# Editing a minibinder against shikimate kinase

The target was a Bacteroidota shikimate kinase, an enzyme of the pathway that makes aromatic amino acids. The binding site combined a partly hydrophobic helical surface, a flexible-looking loop, and a polar pocket lined with glycines and charged side chains. All structures and binding effects described here were computed, and none should be taken as an experimental finding.

Target sequence: MKIFLVGYMGCGKSRMGKKLASKLERPFIDLDELIQTKHQATIPEIFAARGENGFREIERDTLQKSAIANNTIVSTGGGAPCFFDNMEWMNKNGLTIFIDPPEKVLADRLINAKAERPLIKGKSYDELLAFIHEKLAERRFFYEQAKIALKGVDLTVEEVVEAIEKENLEY

Starting binder, 65 residues in three helices and their loops: MSEAVEKMVSYLEEGKFLNNPPSDYSKEVFSAFEFAGKELKKFKTQEEKAKYFMEVMSEVLSDND

Folding the sequences together gives this model.
Amino acid sequence: MKIFLVGYMGCGKSRMGKKLASKLERPFIDLDELIQTKHQATIPEIFAARGENGFREIERDTLQKSAIANNTIVSTGGGAPCFFDNMEWMNKNGLTIFIDPPEKVLADRLINAKAERPLIKGKSYDELLAFIHEKLAERRFFYEQAKIALKGVDLTVEEVVEAIEKENLEY
Amino acid sequence: MSEAVEKMVSYLEEGKFLNNPPSDYSKEVFSAFEFAGKELKKFKTQEEKAKYFMEVMSEVLSDND
Repeated sequence: MKIFLVGYMGCGKSRMGKKLASKLERPFIDLDELIQTKHQATIPEIFAARGENGFREIERDTLQKSAIANNTIVSTGGGAPCFFDNMEWMNKNGLTIFIDPPEKVLADRLINAKAERPLIKGKSYDELLAFIHEKLAERRFFYEQAKIALKGVDLTVEEVVEAIEKENLEY
Repeated sequence: MSEAVEKMVSYLEEGKFLNNPPSDYSKEVFSAFEFAGKELKKFKTQEEKAKYFMEVMSEVLSDND
């Protein structure tokens, strides 16, 4: 069964995904990296050539139509769950995990990296926190459809494995 | 691909989208266009502008760690 990691920017999807894949001895795929490799272009280049709708169609098709091994850990970009039927598809084709740290944790992580993120670079901490709250409120409808939701400040790979085992016992 | 990026940079700098907003872009992309259009004018070369555009759109579209 595939495992899909979803969540907002700064939640640690790819980092946790790599740790989880190592712990479980399973392959890891970052969906955004797969898109870029298959199209031999960066996501901004794909957007420039195809538009927003074209990119989201490529994202859907890469998620749903790629030959991904059945035991793979997949991290998704924060937007992927929110378009088309992607979240429903992931729930039918694997185990979904929403990495949902407190909004202050997201803000703390992003404020420390904002020099590399143009859209948040000029925001104060309070402006960033409000921005995260508003954005996450729009996206929670999609993320909360995940089979597992984990609300840890410093979530460990062991806690994720325990949650997966619990979910499998409830089958 | 580089030609498409150059066209987008010019489009954003000219600001025509502010008067005639594309109806098929999300609020997120439109907000990023508005922000980037102002910031692109601060760069001296088309190469710098293209790099900045790609950084902004990567942040908007990937929304990754």

Each variant was built on the current lead, the best design up to that point, and compared with it. Edited residues always belong to the binder, and the partners they contact belong to the target.

## Y25N + E59R + D63R

Loop residue Y25 rested on the target's F47 and E52, E59 in helix 3 lay against R117 and L119, and tail residue D63 formed a salt bridge with R139. The variant was predicted to destabilize the complex greatly. No reliable binding geometry emerged, so its contacts are unknown, but arginines placed beside target arginines may have been repelled.

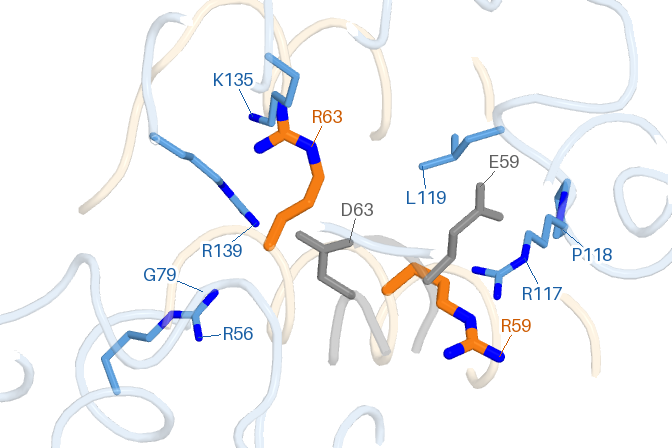
E59R and D63R, overlaid on the earlier design's pose near target R117, L119 and R139, with old side chains gray, new ones orange and target residues blue. Dashes in these pictures mark polar contacts in a single prediction; the description keeps to bonds found in a majority of the models.

## D24G + N64S

Loop residue D24 only grazed the target's E52, while N64 in the tail hydrogen-bonded to D30 and, through its backbone, to R117. Together these edits were predicted to stabilize the complex, and the variant became the current lead. G24 stayed marginal, and S64 kept only the backbone bond. The contacts do not explain the gain, though removing an acid near E52 may have helped.

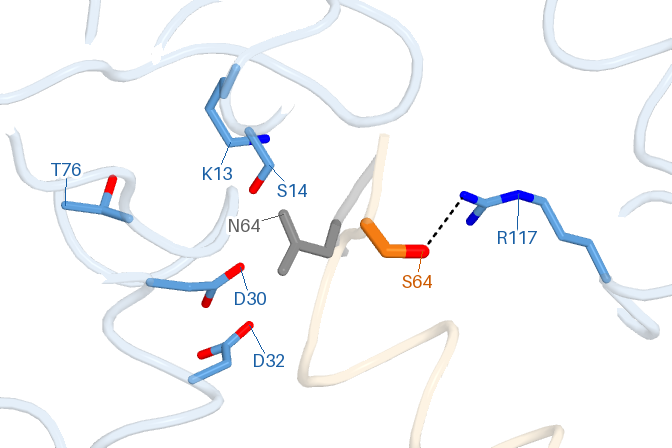
N64S near target D30, D32 and R117.

## M8V + M54V + E59F

M8 in helix 1 touched the target's A48, M54 in helix 3 covered P44 and E45, and E59 hydrogen-bonded to the L119 backbone. A large destabilization was predicted. V8 still reached A48, but V54 lost E45. F59 spread across M9, R117, L119 and I120, yet that extra surface apparently could not offset the changes, including its missing hydrogen bond.

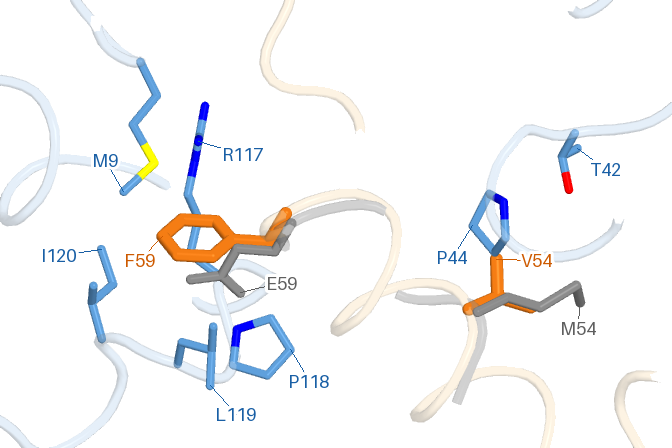
E59F and M54V with target P44, R117, L119 and I120.

## S26K + Y52L + F53W

Loop residue S26 hydrogen-bonded to the target's E52 through both side chain and backbone. In helix 3, Y52 met P118, and F53 met F47 and A48. This combination was predicted to destabilize the complex. L52 retained P118 and W53 added P44, but K26 kept only the backbone bond, possibly a costly loss.

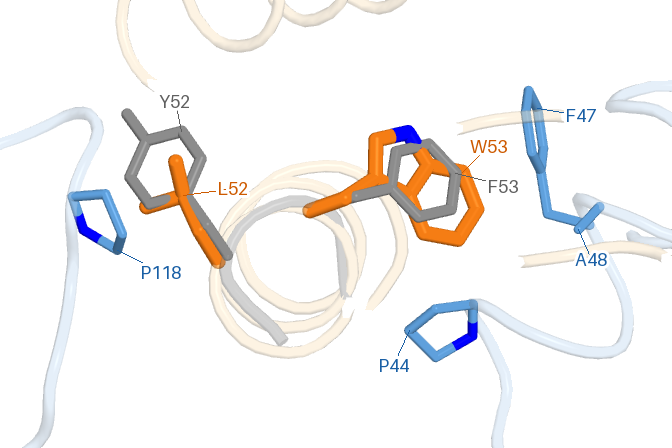
F53W and Y52L beside target P44, F47, A48 and P118.

## A4E + S26K + F33A

A4 in helix 1 sat against the target's A48 and A49, S26 bonded to E52, and F33 in helix 2 leaned on F47. The prediction was a strongly destabilized complex. E4 kept its neighbors, K26 again lacked the side-chain bond, and A33 had no steady contact. Removing a ring from beside F47 probably left a hydrophobic gap.

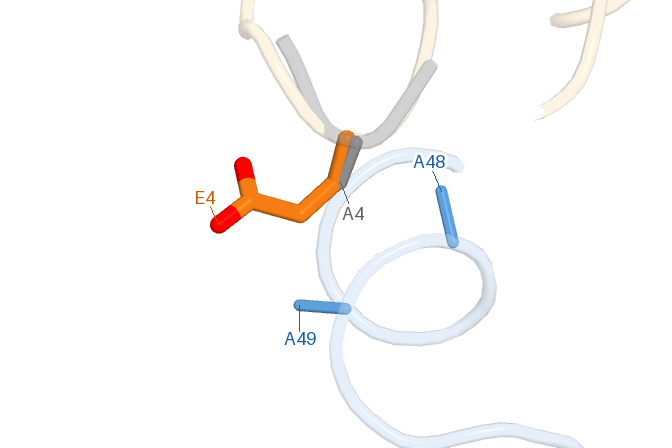
A4E next to target A48 and A49.

## Y25F + K27R + D63N

Y25 touched the target's F47 and E52, K27 in helix 2 had no regular partner, and D63 paired with R139. These edits were predicted to destabilize the complex. F25 preserved the contacts, while R27 gained a salt bridge to E138 but approached the like-charged K135. N63 reduced the R139 salt bridge to a hydrogen bond, suggesting that charge mattered there.

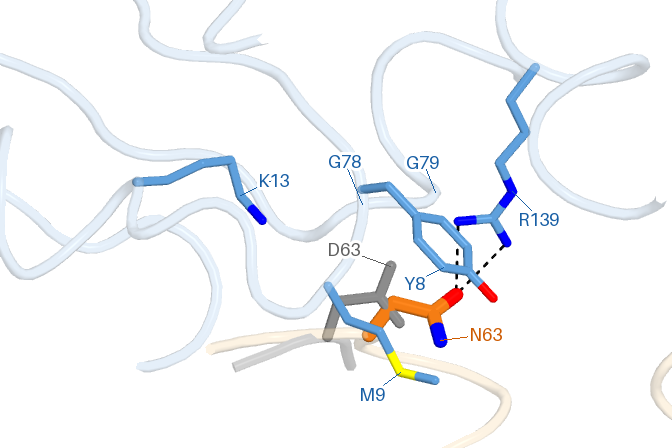
D63N among target M9, G78 and R139.

## A4L + D65T

A4 bordered the target's A48 and A49. The terminal D65 bonded to the backbone of K13 and S14 and formed a salt bridge with K13. Severe destabilization was predicted. L4 kept the same partners, whereas T65 exchanged the aspartate's interactions for bonds to G12 and R117. This loop normally cradles phosphate, so it probably favors a negative side chain.

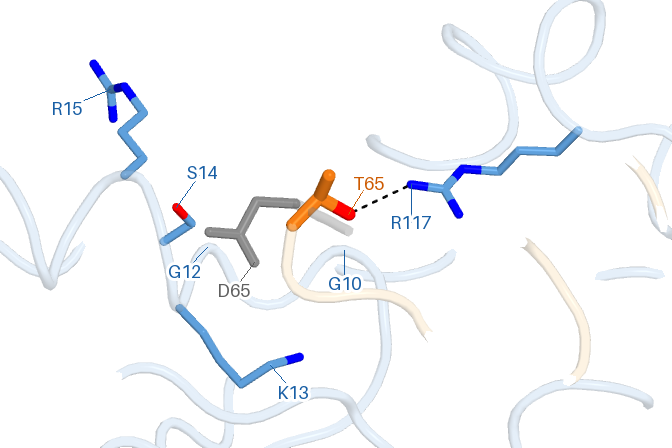
D65T near target G12, K13, S14 and R117.

## V29T + L61Q

V29 in helix 2 touched the target's F47 and E52, and L61 in helix 3 nestled among I43, F47 and F55. The pair was predicted to destabilize the complex substantially. T29 gained a hydrogen bond to E52, but Q61 retained only F47. Polar groups were likely a poor match for this oily patch.

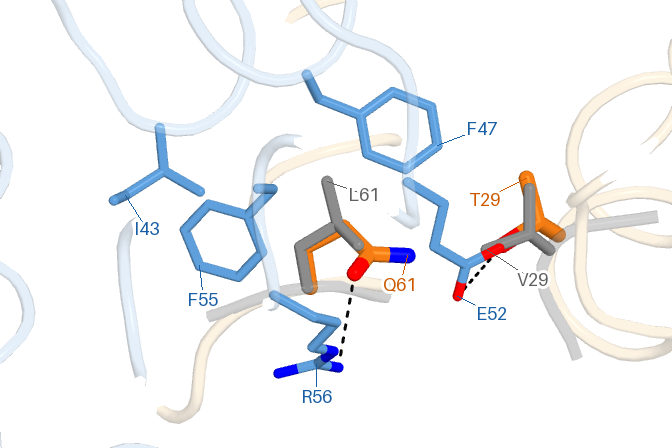
L61Q and V29T with target I43, F47, E52 and F55.

## A4P + G37H + M54K

A4 adjoined the target's A48 and A49, G37 in helix 2 had no steady contact, and M54 lay over P44 and E45. With stabilization predicted, this variant became the current lead. P4 and H37 left their contacts unchanged. K54 kept both partners and added a salt bridge to E45, a plausible but unisolated source of the gain.

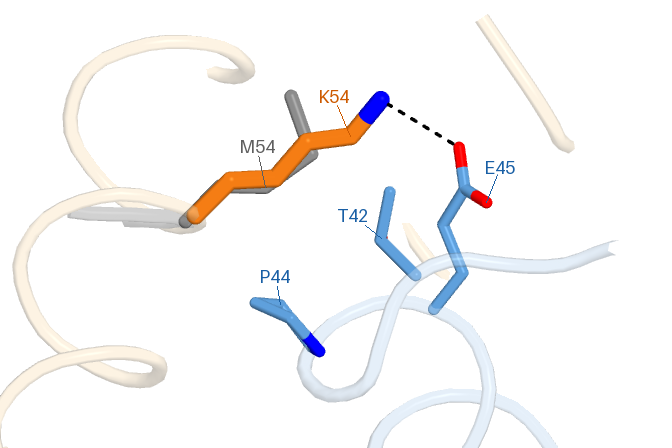
M54K beside target P44 and E45.

## E59D + D63E + S64E

E59 bonded to the target's L119 backbone, D63 paired with R139, and the S64 backbone bonded to R117. Predicted stability was essentially unchanged, so the current lead stayed. All these interactions survived, although E64 came near the like-charged D32. Swapping one acid for another seemed tolerable at binder positions 59 and 63.

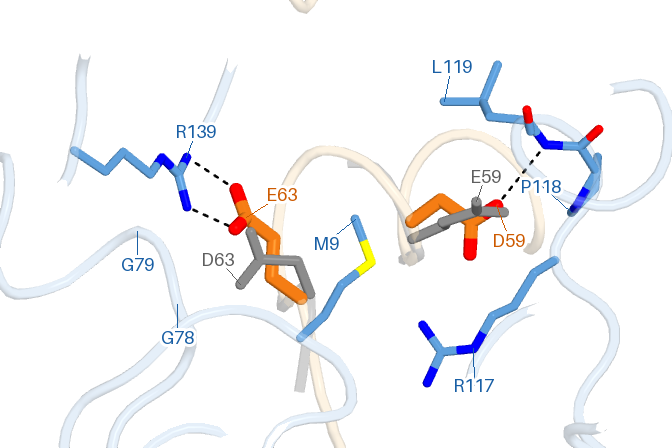
D63E and E59D with target G78, R117, L119 and R139.

## F35H + E55K

F35 in helix 2 covered the target's P118 and L119, and E55 in helix 3 touched P118. The edits were predicted neither to stabilize nor to destabilize the complex appreciably, and were not kept. H35 retained L119 and hydrogen-bonded to the P118 backbone, while K55 paired with E116. Polar interactions may have replaced lost hydrophobic contact.

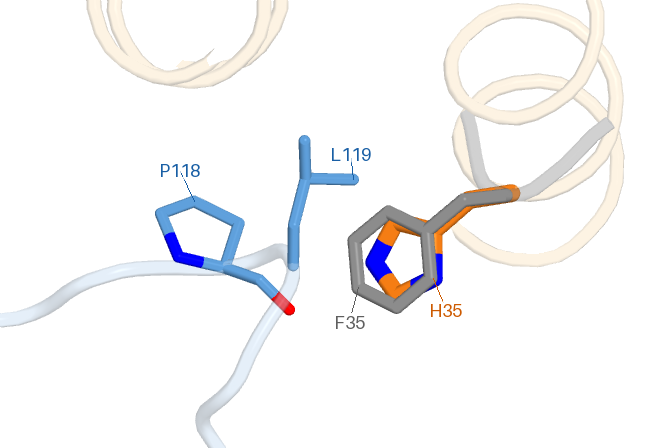
F35H against target P118 and L119.

## F53M + E59Y

F53 rested on the target's F47 and A48, while E59 engaged R117 and L119. This variant was predicted to destabilize the complex sharply. M53 made no steady contact, and Y59 touched only R117. The binder had loosened its hold on both the helical patch and the loop, and either loss could have been responsible.

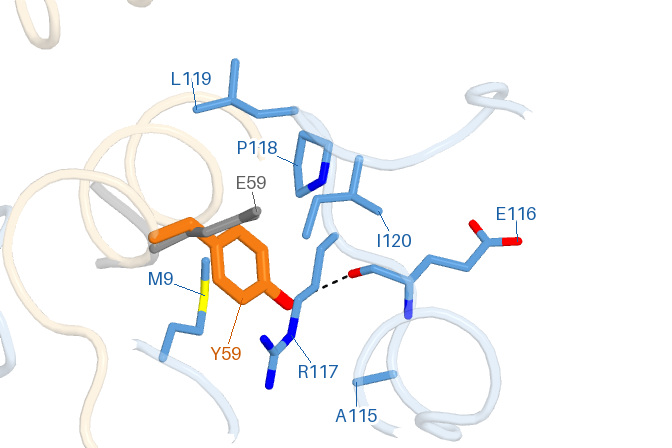
E59Y near target R117, P118 and L119.

## E28D + F35Q + K54Q

E28 in helix 2 lay near the target's like-charged E138, F35 covered P118 and L119, and K54 paired with E45. Little change in stability was predicted, leaving the current lead in place. D28 paired with K135, and Q35 bonded to the P118 backbone. Q54 traded the salt bridge for a hydrogen bond to T42, so the bridge appeared replaceable in this combination.

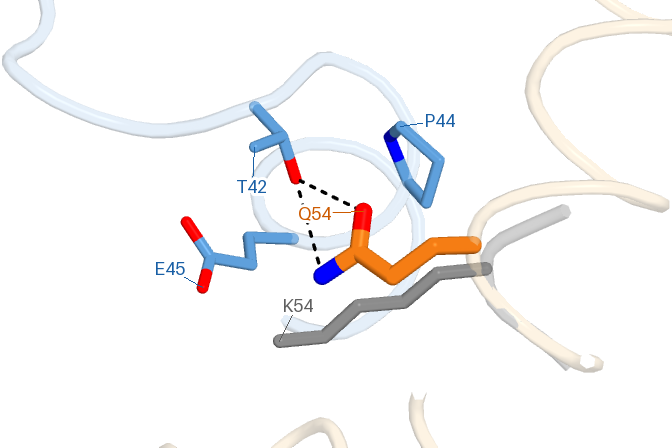
K54Q with target T42, P44 and E45.

## Y52K + D65E

Y52 touched the target's P118, and D65 bonded to the backbone from K13 to R15. The complex was predicted to be about as stable as before, and neither edit was retained. K52 kept P118 and paired with E116. E65 bonded through its backbone to G10, C11 and G12, and its preserved charge may explain the contrast with the threonine variant.

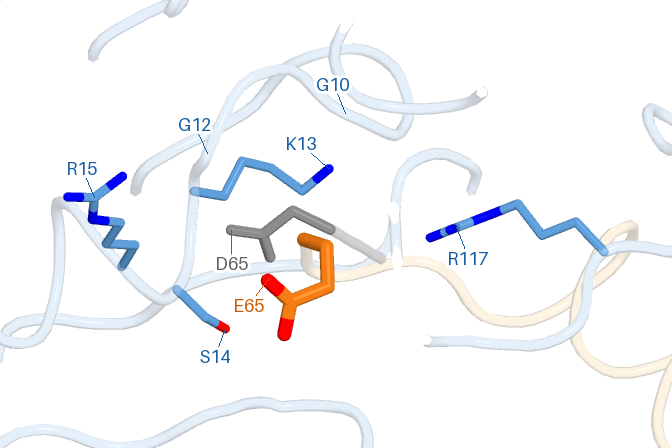
D65E near target G10, G12, K13 and S14.

## Y25R + F53M + V56A

Y25 and F53 both contacted the target's F47, and V56 in helix 3 met P118 and L119. The variant was predicted to destabilize the complex heavily. Its position on the target could not be modelled with confidence. Removing aromatic rings while shrinking V56 probably stripped away too much hydrophobic surface.

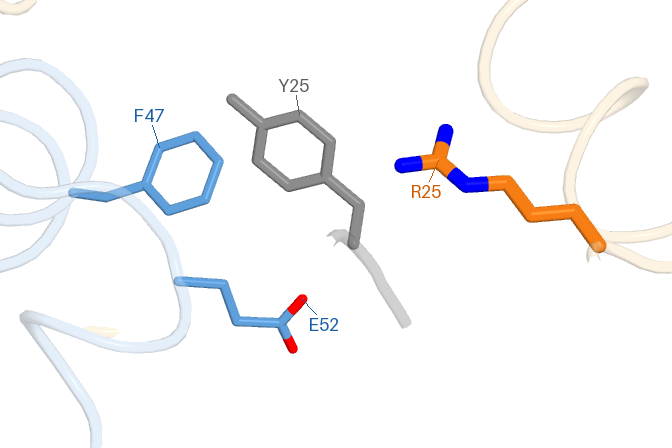
Y25R overlaid on the earlier design's pose, beside target F47 and E52.

## A36L + S58M + S64N

A36 in helix 2 had no steady partner, S58 in helix 3 just brushed the target's P44, and S64 bonded to R117 through its backbone. Predicted to stabilize the complex, this variant became the current lead. L36 remained off the interface, M58 reached I43 and P44, and N64 bonded to D30 and D32. The added packing plausibly helped. Asparagine's share is uncertain, since an earlier gain had accompanied its removal.

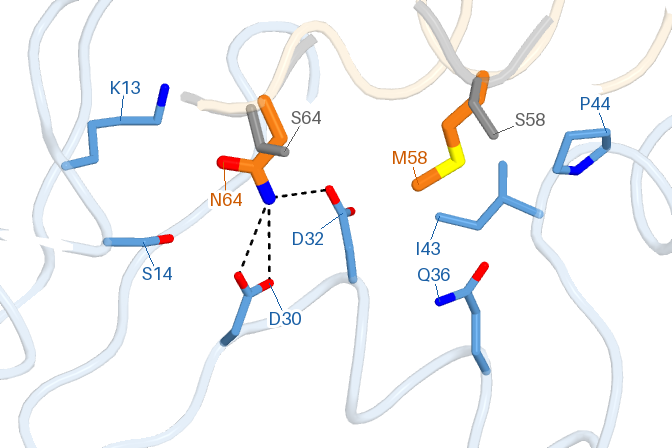
S64N and S58M with target D30, D32, I43 and P44.

## F33R + K54R + D63W

F33 leaned on the target's F47, K54 paired with E45, and D63 paired with R139. A major destabilization was predicted. R54 preserved its salt bridge, but R33 made no steady contact, and W63 touched R139 without a complementary charge. The losses at binder positions 33 and 63 were the likelier causes.

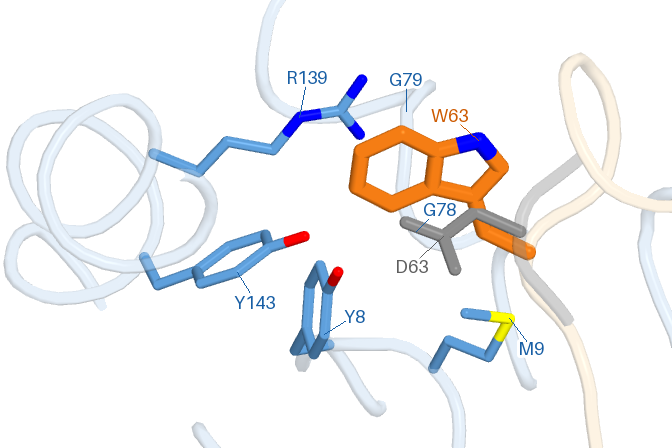
D63W among target Y8, M9 and R139.

## The final design

The best design was the A36L + S58M + S64N variant. It differed from the start by A4P + D24G + A36L + G37H + M54K + S58M, with N64 restored. It was predicted to form a far more stable complex than the starting binder, and its interface was modelled with confidence.

Final sequence: MSEPVEKMVSYLEEGKFLNNPPSGYSKEVFSAFEFLHKELKKFKTQEEKAKYFKEVMMEVLSDND

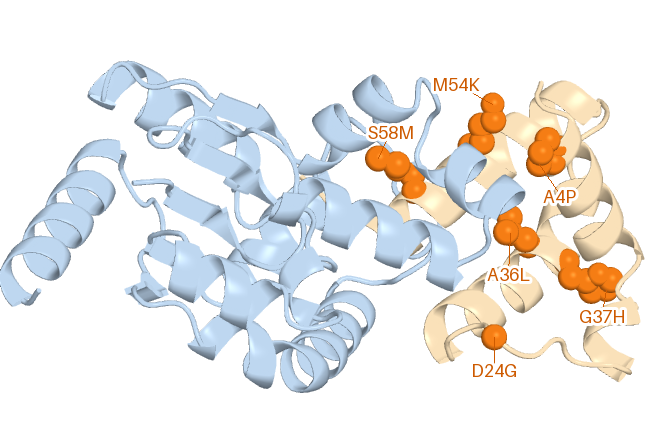
The final complex, with the target pale blue, the binder pale orange and side chains that differ from the start as orange spheres.

## What this target wants from a binder

Because edits always came in groups, these preferences are inferences. The predictions favored hydrophobic cover around the target's I43, P44, F47 and F55, supplied by binder Y25, V29, F33, F53, M57, M58 and L61. Binder S26 offered a small hydrogen-bonding side chain to target E52, and lysine or glutamine suited binder position 54.

They also favored acids at binder positions 59, 63 and 65, facing the target's R117 and L119 loop, R139, and the glycine-rich loop around K13, respectively. Aspartate and glutamate both appeared acceptable. Binder positions 35, 52 and 55, near target P118, tolerated polar or positive replacements.

The predictions argued against removing aromatic rings around target F47, making binder L61 polar, or replacing those three acids with neutral, aromatic or positive side chains.